Biochemist: The target is a phosphoribosyltransferase from Gammaproteobacteria: MRSFTDRKEAGELLAQAINEHLSQMHQLAPENPNILVLALPRGGVPVAAPVAQKLGAELDLMIVRKLGLPWHPELAMGAITTGDIRILNDDVISMNGVTDNEIEQVEQREKLELARRESAYRQDRPLPSIQDRTIILVDDGIATGATMLAAIEGVRRQHPKEILVGTPVAPAVVVEDLKRKVDAVICLSTPIDFYAIGRWYNDFSQTTDEEVHQLLGEAWHT

The starting minibinder is: MKLSSLKFKLEIKENGDLIFTFARDATFEDRFRAGFIAENYYEKHGIYDFVLRKEGNKWIFSPL

Structural biologist: Every structure and binding outcome here is computed, and none comes from measurement.

Biochemist: What does Glu39Ser do in the binder's helix?

Structural biologist: It is predicted to impair binding severely. Glu39 hydrogen-bonds to the target's Thr144 and Thr147, including the latter's backbone. Serine is probably too short to do the same, and the complex has no reliable model.

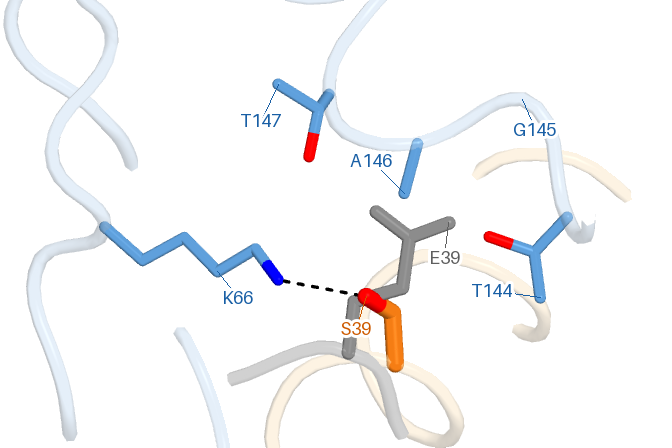
Glu39Ser near target Thr144 and Thr147, with the old side chain gray, the new one orange and target residues blue. Dashes in these pictures mark polar contacts in a single prediction; a bond that most other predictions lack is treated as absent in the text.

Biochemist: And Leu52Asp, in the third strand?

Structural biologist: That is expected to reduce affinity sharply. Leu52 makes a backbone hydrogen bond with target Tyr195, while the aspartate candidate finds no dependable placement. A charge may be costly beside this largely nonpolar patch.

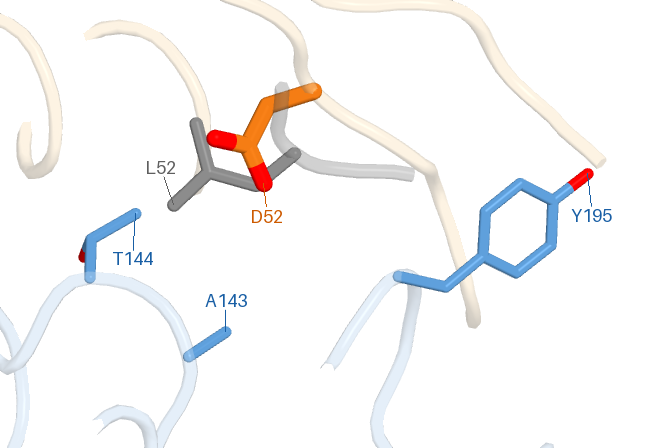
Leu52Asp beside target Ala143, Thr144 and Tyr195.

Biochemist: What about reversing a helix charge with Lys44Glu?

Structural biologist: The replacement is predicted to be very harmful. Lys44 lies near the target's like-charged Arg65, but also rests against Pro73 and Glu74 and forms a salt bridge with Glu110. Glutamate keeps only the Glu74 packing, suggesting that the acidic neighbors matter more than the arginine.

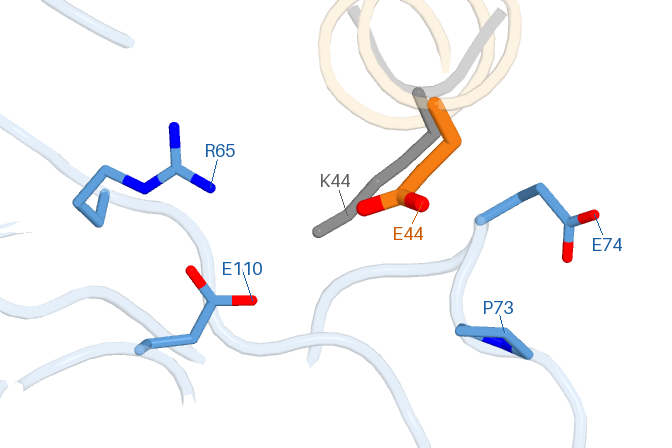
Lys44Glu among target Arg65, Pro73, Glu74 and Glu110.

Biochemist: How does Lys54Arg fare?

Structural biologist: It is predicted to be neutral. This third-strand lysine grazes target Val173. Arginine also brushes Ala143, Pro171 and Val174, apparently too lightly to matter, so the starting sequence remains the working design.

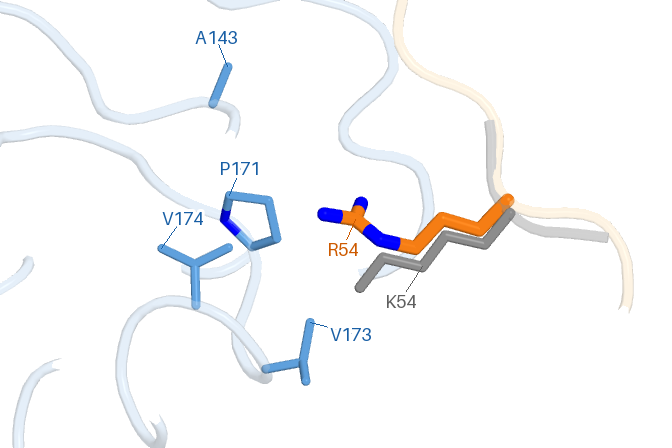
Lys54Arg near target Ala143, Pro171, Val173 and Val174.

Biochemist: What follows from Phe32Ser, in the helix?

Structural biologist: Affinity is expected to stay about level. The ring lies against target Gly145, Leu149, Asp177 and Leu178, whereas serine only skims Ala146 and Leu149. The binder's Phe28 picks up both leucines, which may compensate. Phe32 stays.

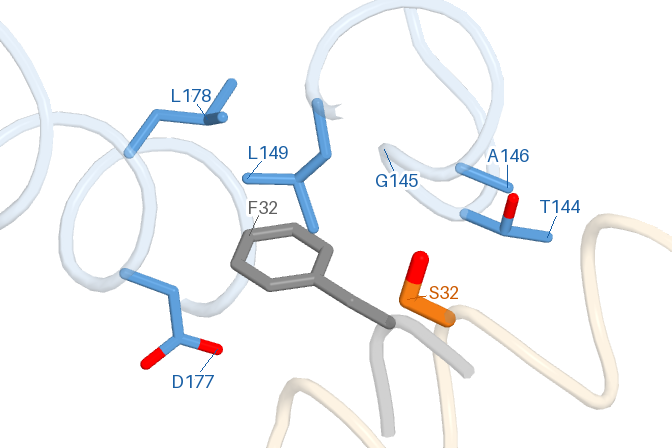
Phe32Ser near target Gly145, Leu149, Asp177 and Leu178.

Biochemist: And Ile37Gly, further along?

Structural biologist: It is predicted to be strongly deleterious. Both residues make only glancing contact with target Glu74, Leu75 and Ala76, so local contacts don't explain it. Glycine may destabilize the helix, and the binder's Arg31 does lose its salt bridge to target Asp177.

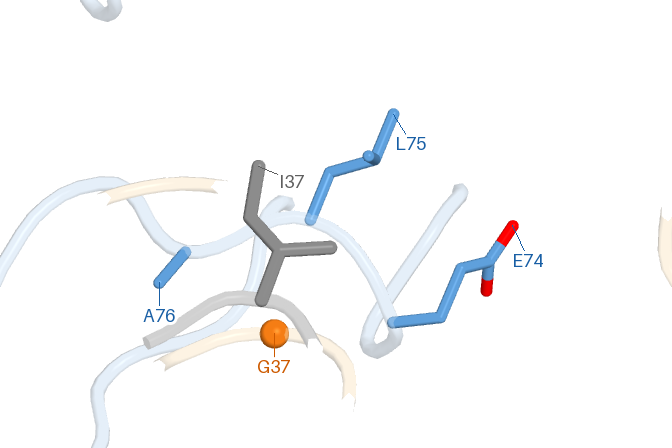
Ile37Gly beside target Glu74, Leu75 and Ala76.

Biochemist: Suppose the candidate is Ser4Arg + Glu39Ser?

Structural biologist: A large drop in affinity is expected. In the opening loop, Arg4 trades serine's hydrogen bond to target Asp91 for contacts with Met95 and Asn96. Ser39 bonds to target Lys66 instead of the threonines. Glu39Ser alone does badly too, so arginine's own effect is unclear.

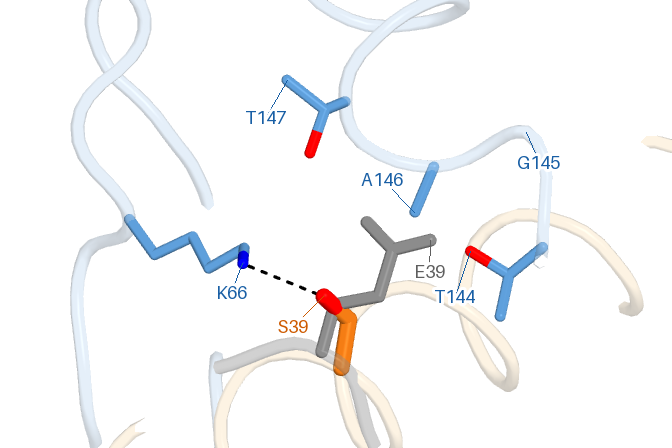
Glu39Ser near target Lys66, Thr144 and Thr147.

Biochemist: What does Trp59Tyr do in the fourth strand?

Structural biologist: It is predicted to impair binding greatly. Tryptophan presses against target Thr144, while tyrosine just grazes Val173 and Asp177. The binder's Glu39 also loses its bond to the backbone of target Thr147, so the larger ring may support that neighborhood.

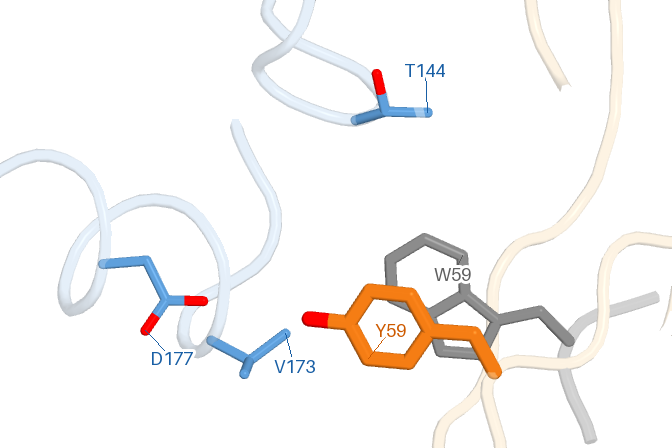
Trp59Tyr near target Thr144, Val173 and Asp177.

Biochemist: And Glu39Ser + Asp49Leu?

Structural biologist: Together they are predicted to be highly deleterious, with no trustworthy complex. Besides Glu39, this removes a loop aspartate that touches target Phe204 and hydrogen-bonds to the backbone of Ile197 and Gly198. Leucine's side chain cannot make such bonds, but Glu39Ser could explain the result by itself.

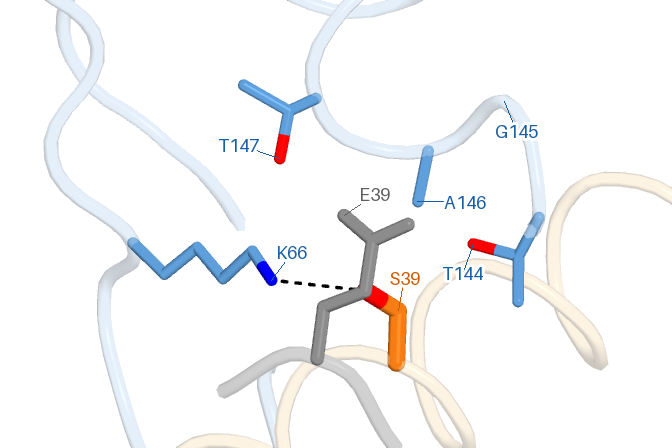
Glu39Ser beside target Thr144, Gly145, Ala146 and Thr147.

Biochemist: What happens with Phe36Leu, in mid-helix?

Structural biologist: It is expected to enhance affinity, and becomes the working design. Leucine keeps the ring's contacts with target Lys66, Ala76, Gly78 and Ala146, but gives up Ala79 and Ala150. A smaller hydrophobic group may sit more comfortably here, though the contacts alone don't explain the gain.

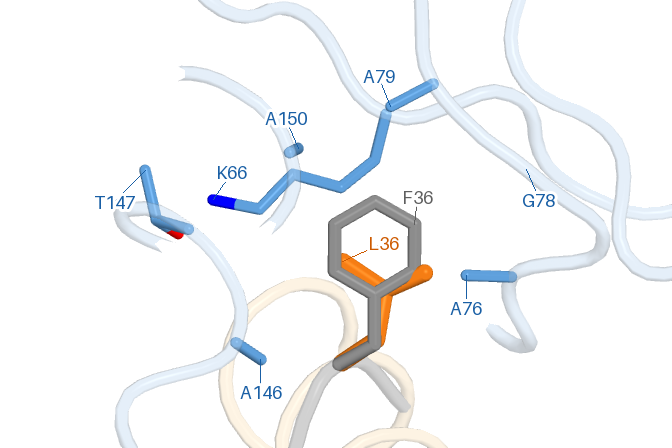
Phe36Leu among target Lys66, Ala76, Gly78 and Ala146.

Biochemist: How about Leu6Met, in the opening loop?

Structural biologist: The replacement is predicted to be harmless, without clear benefit, and is not kept. Methionine retains leucine's contact with target Met95 and adds Val92. Either hydrophobic side chain seems adequate.

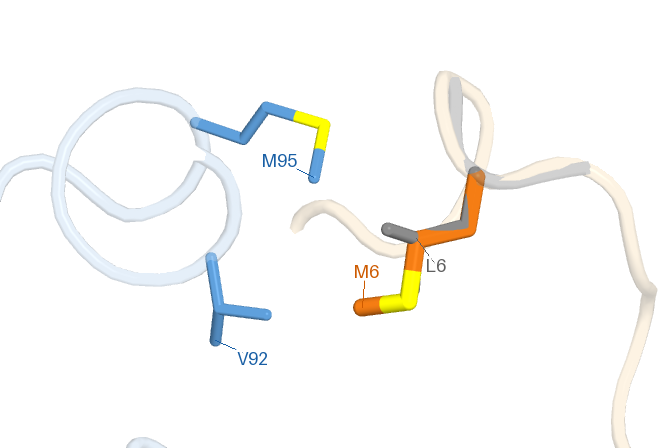
Leu6Met beside target Val92 and Met95.

Biochemist: And Glu39Leu?

Structural biologist: Binding is predicted to be badly impaired. Leucine's side chain cannot hydrogen-bond to target Thr144 or Thr147, and no convincing complex emerges. Taken with serine, this suggests the position needs both reach and hydrogen-bond acceptors.

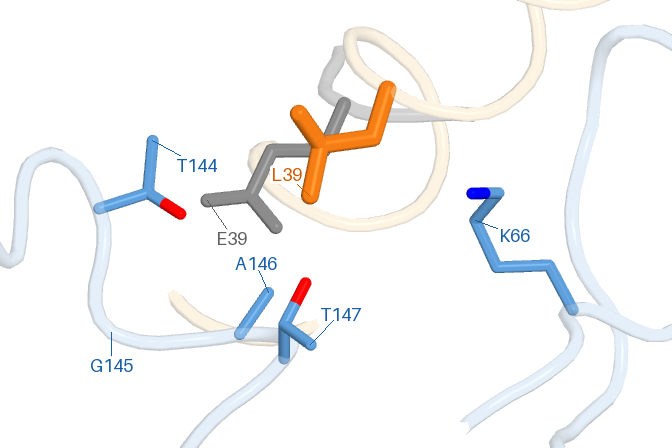
Glu39Leu near target Thr144 and Thr147.

Biochemist: What does Trp59Tyr do with Leu36 in place?

Structural biologist: Again it is expected to reduce affinity steeply. The packing against target Thr144 gives way to a faint touch on Val173. The binder's Tyr48 and Asp49 also lose their packing on target Gln206 and Phe204, respectively.

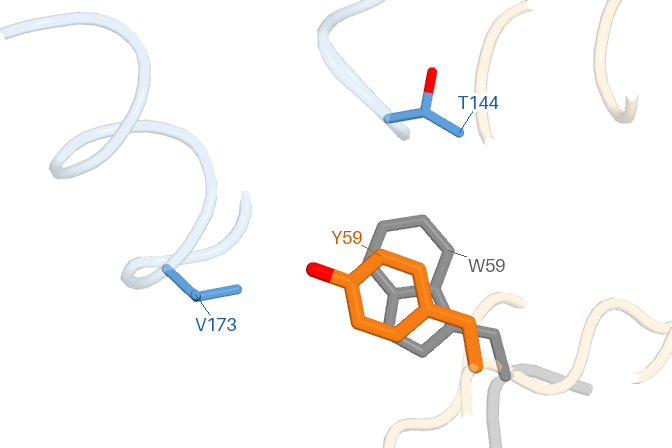
Trp59Tyr near target Thr144 and Val173.

Biochemist: What about Phe28Ile, near the helix's start?

Structural biologist: It is predicted to be beneficial and joins the working design. Phenylalanine contacts target Asp177, Arg180 and Lys181, while isoleucine keeps only Asp177. The binder's Arg33 regains a hydrogen bond to target Asn89 that was lost with Phe36Leu. Less bulk perhaps lets the helix settle better.

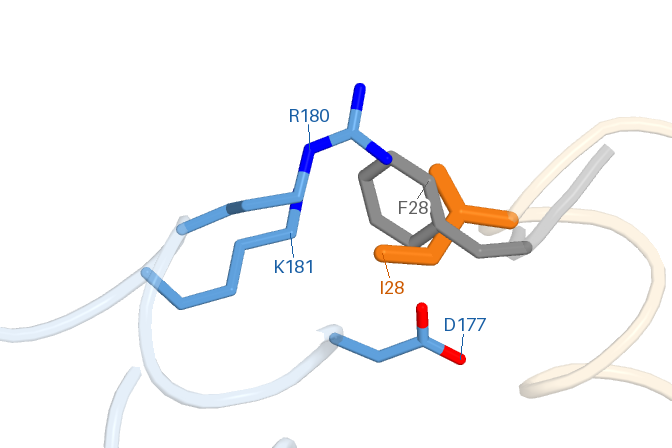
Phe28Ile beside target Asp177, Arg180 and Lys181.

Biochemist: And Asn40Ser, also in the helix?

Structural biologist: That is predicted to be very harmful. Asparagine nestles against target Lys66 and Ala76 and hydrogen-bonds to the backbone of Pro73 and Glu74. Serine makes only slight contact, probably for lack of reach, and the salt bridge from binder Lys44 to target Glu110 disappears too.

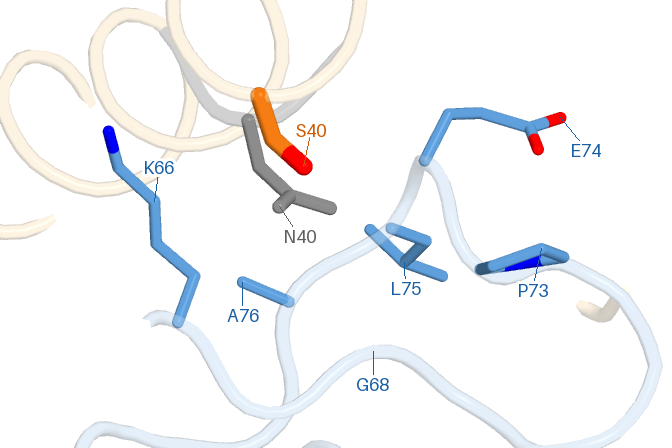
Asn40Ser near target Lys66, Pro73, Glu74 and Ala76.

Biochemist: What if it comes as Asn40Ser + Asp49Tyr?

Structural biologist: Affinity is expected to fall heavily, and the binder has no reliable placement. Both original side chains hydrogen-bond to target backbone, Asn40 at Pro73 and Glu74, and Asp49 at Ile197 and Gly198. Since Asn40Ser suffices for a large predicted loss, tyrosine cannot be judged separately.

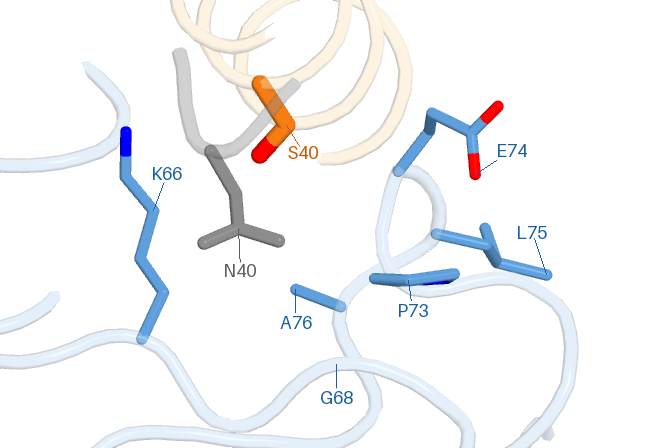
Asn40Ser beside target Pro73, Glu74, Leu75 and Ala76.

Biochemist: How does Ile12Trp + Tyr48Thr fare?

Structural biologist: The pair is predicted to be strongly deleterious. In the first strand, tryptophan merely brushes target Leu75, as isoleucine does. In the loop, threonine loses tyrosine's packing against target Gln206. That loss or disturbed binder packing could be responsible, as neither replacement appears alone.

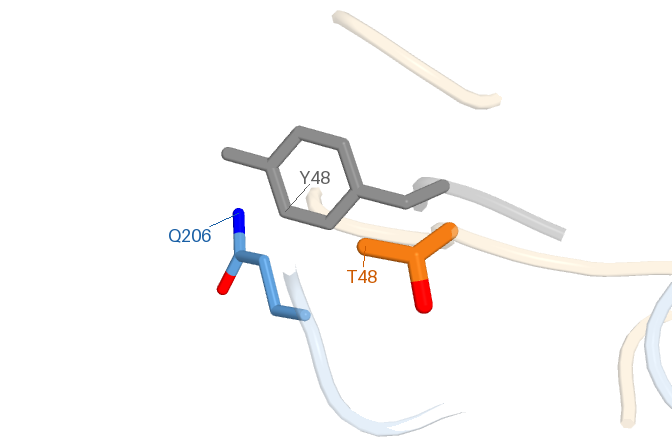
Tyr48Thr near target Gln206.

Biochemist: And Val51Ala + Leu52Met, in the third strand?

Structural biologist: This candidate is predicted to improve binding, and both replacements are kept. Ala51 lies against target Tyr195 as valine does. Met52 preserves the backbone bond to Tyr195 and adds packing against Ala143, Thr144 and Phe194. Its flexible, nonpolar chain plausibly suits this patch, but the credit belongs to the pair.

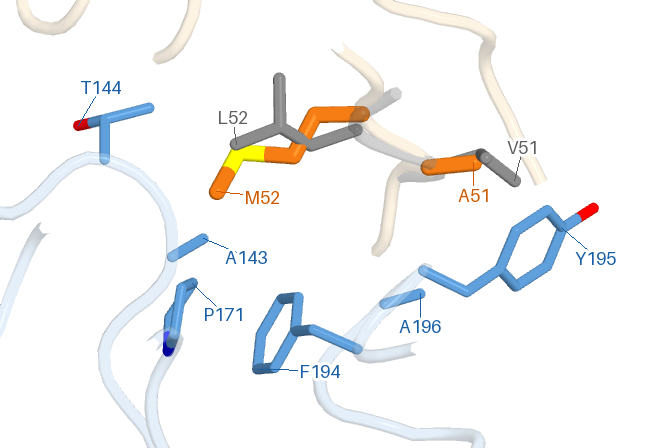
Val51Ala + Leu52Met near target Ala143, Thr144, Phe194 and Tyr195.

Biochemist: Which design comes out best overall?

Structural biologist: The one carrying Phe28Ile + Phe36Leu + Val51Ala + Leu52Met, which has a confidently modelled interface and is expected to bind far better than the start: MKLSSLKFKLEIKENGDLIFTFARDATIEDRFRAGLIAENYYEKHGIYDFAMRKEGNKWIFSPL

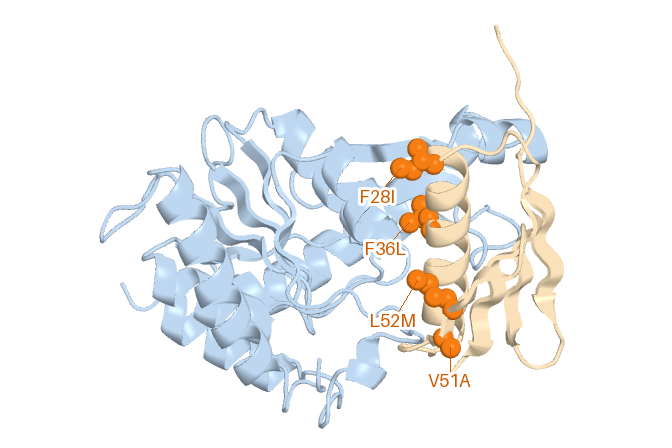
The final complex, with the target pale blue, the binder pale orange and side chains that differ from the start as orange spheres.

Biochemist: So what does this target want from a binder?

Structural biologist: The predictions favor a helix with precise polar contacts: Glu39 for the target's Thr144 and Thr147, Asn40 for its Pro73 and Glu74 backbone, and Lys44 for its Glu110. On that helix they prefer aliphatic side chains to phenylalanine at binder positions 28 and 36.

In the binder's strands, they favor Trp59 against target Thr144, and Ala51 with Met52 along target Tyr195. Binder Tyr48 and Asp49 seem worth keeping, though neither is changed alone, while positions 6, 32 and 54 tolerate the replacements tried.

In the binder, the predictions argue against serine or leucine at 39, serine at 40, acidic residues at 44 or 52, tyrosine at 59 and glycine at 37. Extra contacts alone do not guarantee better predicted binding.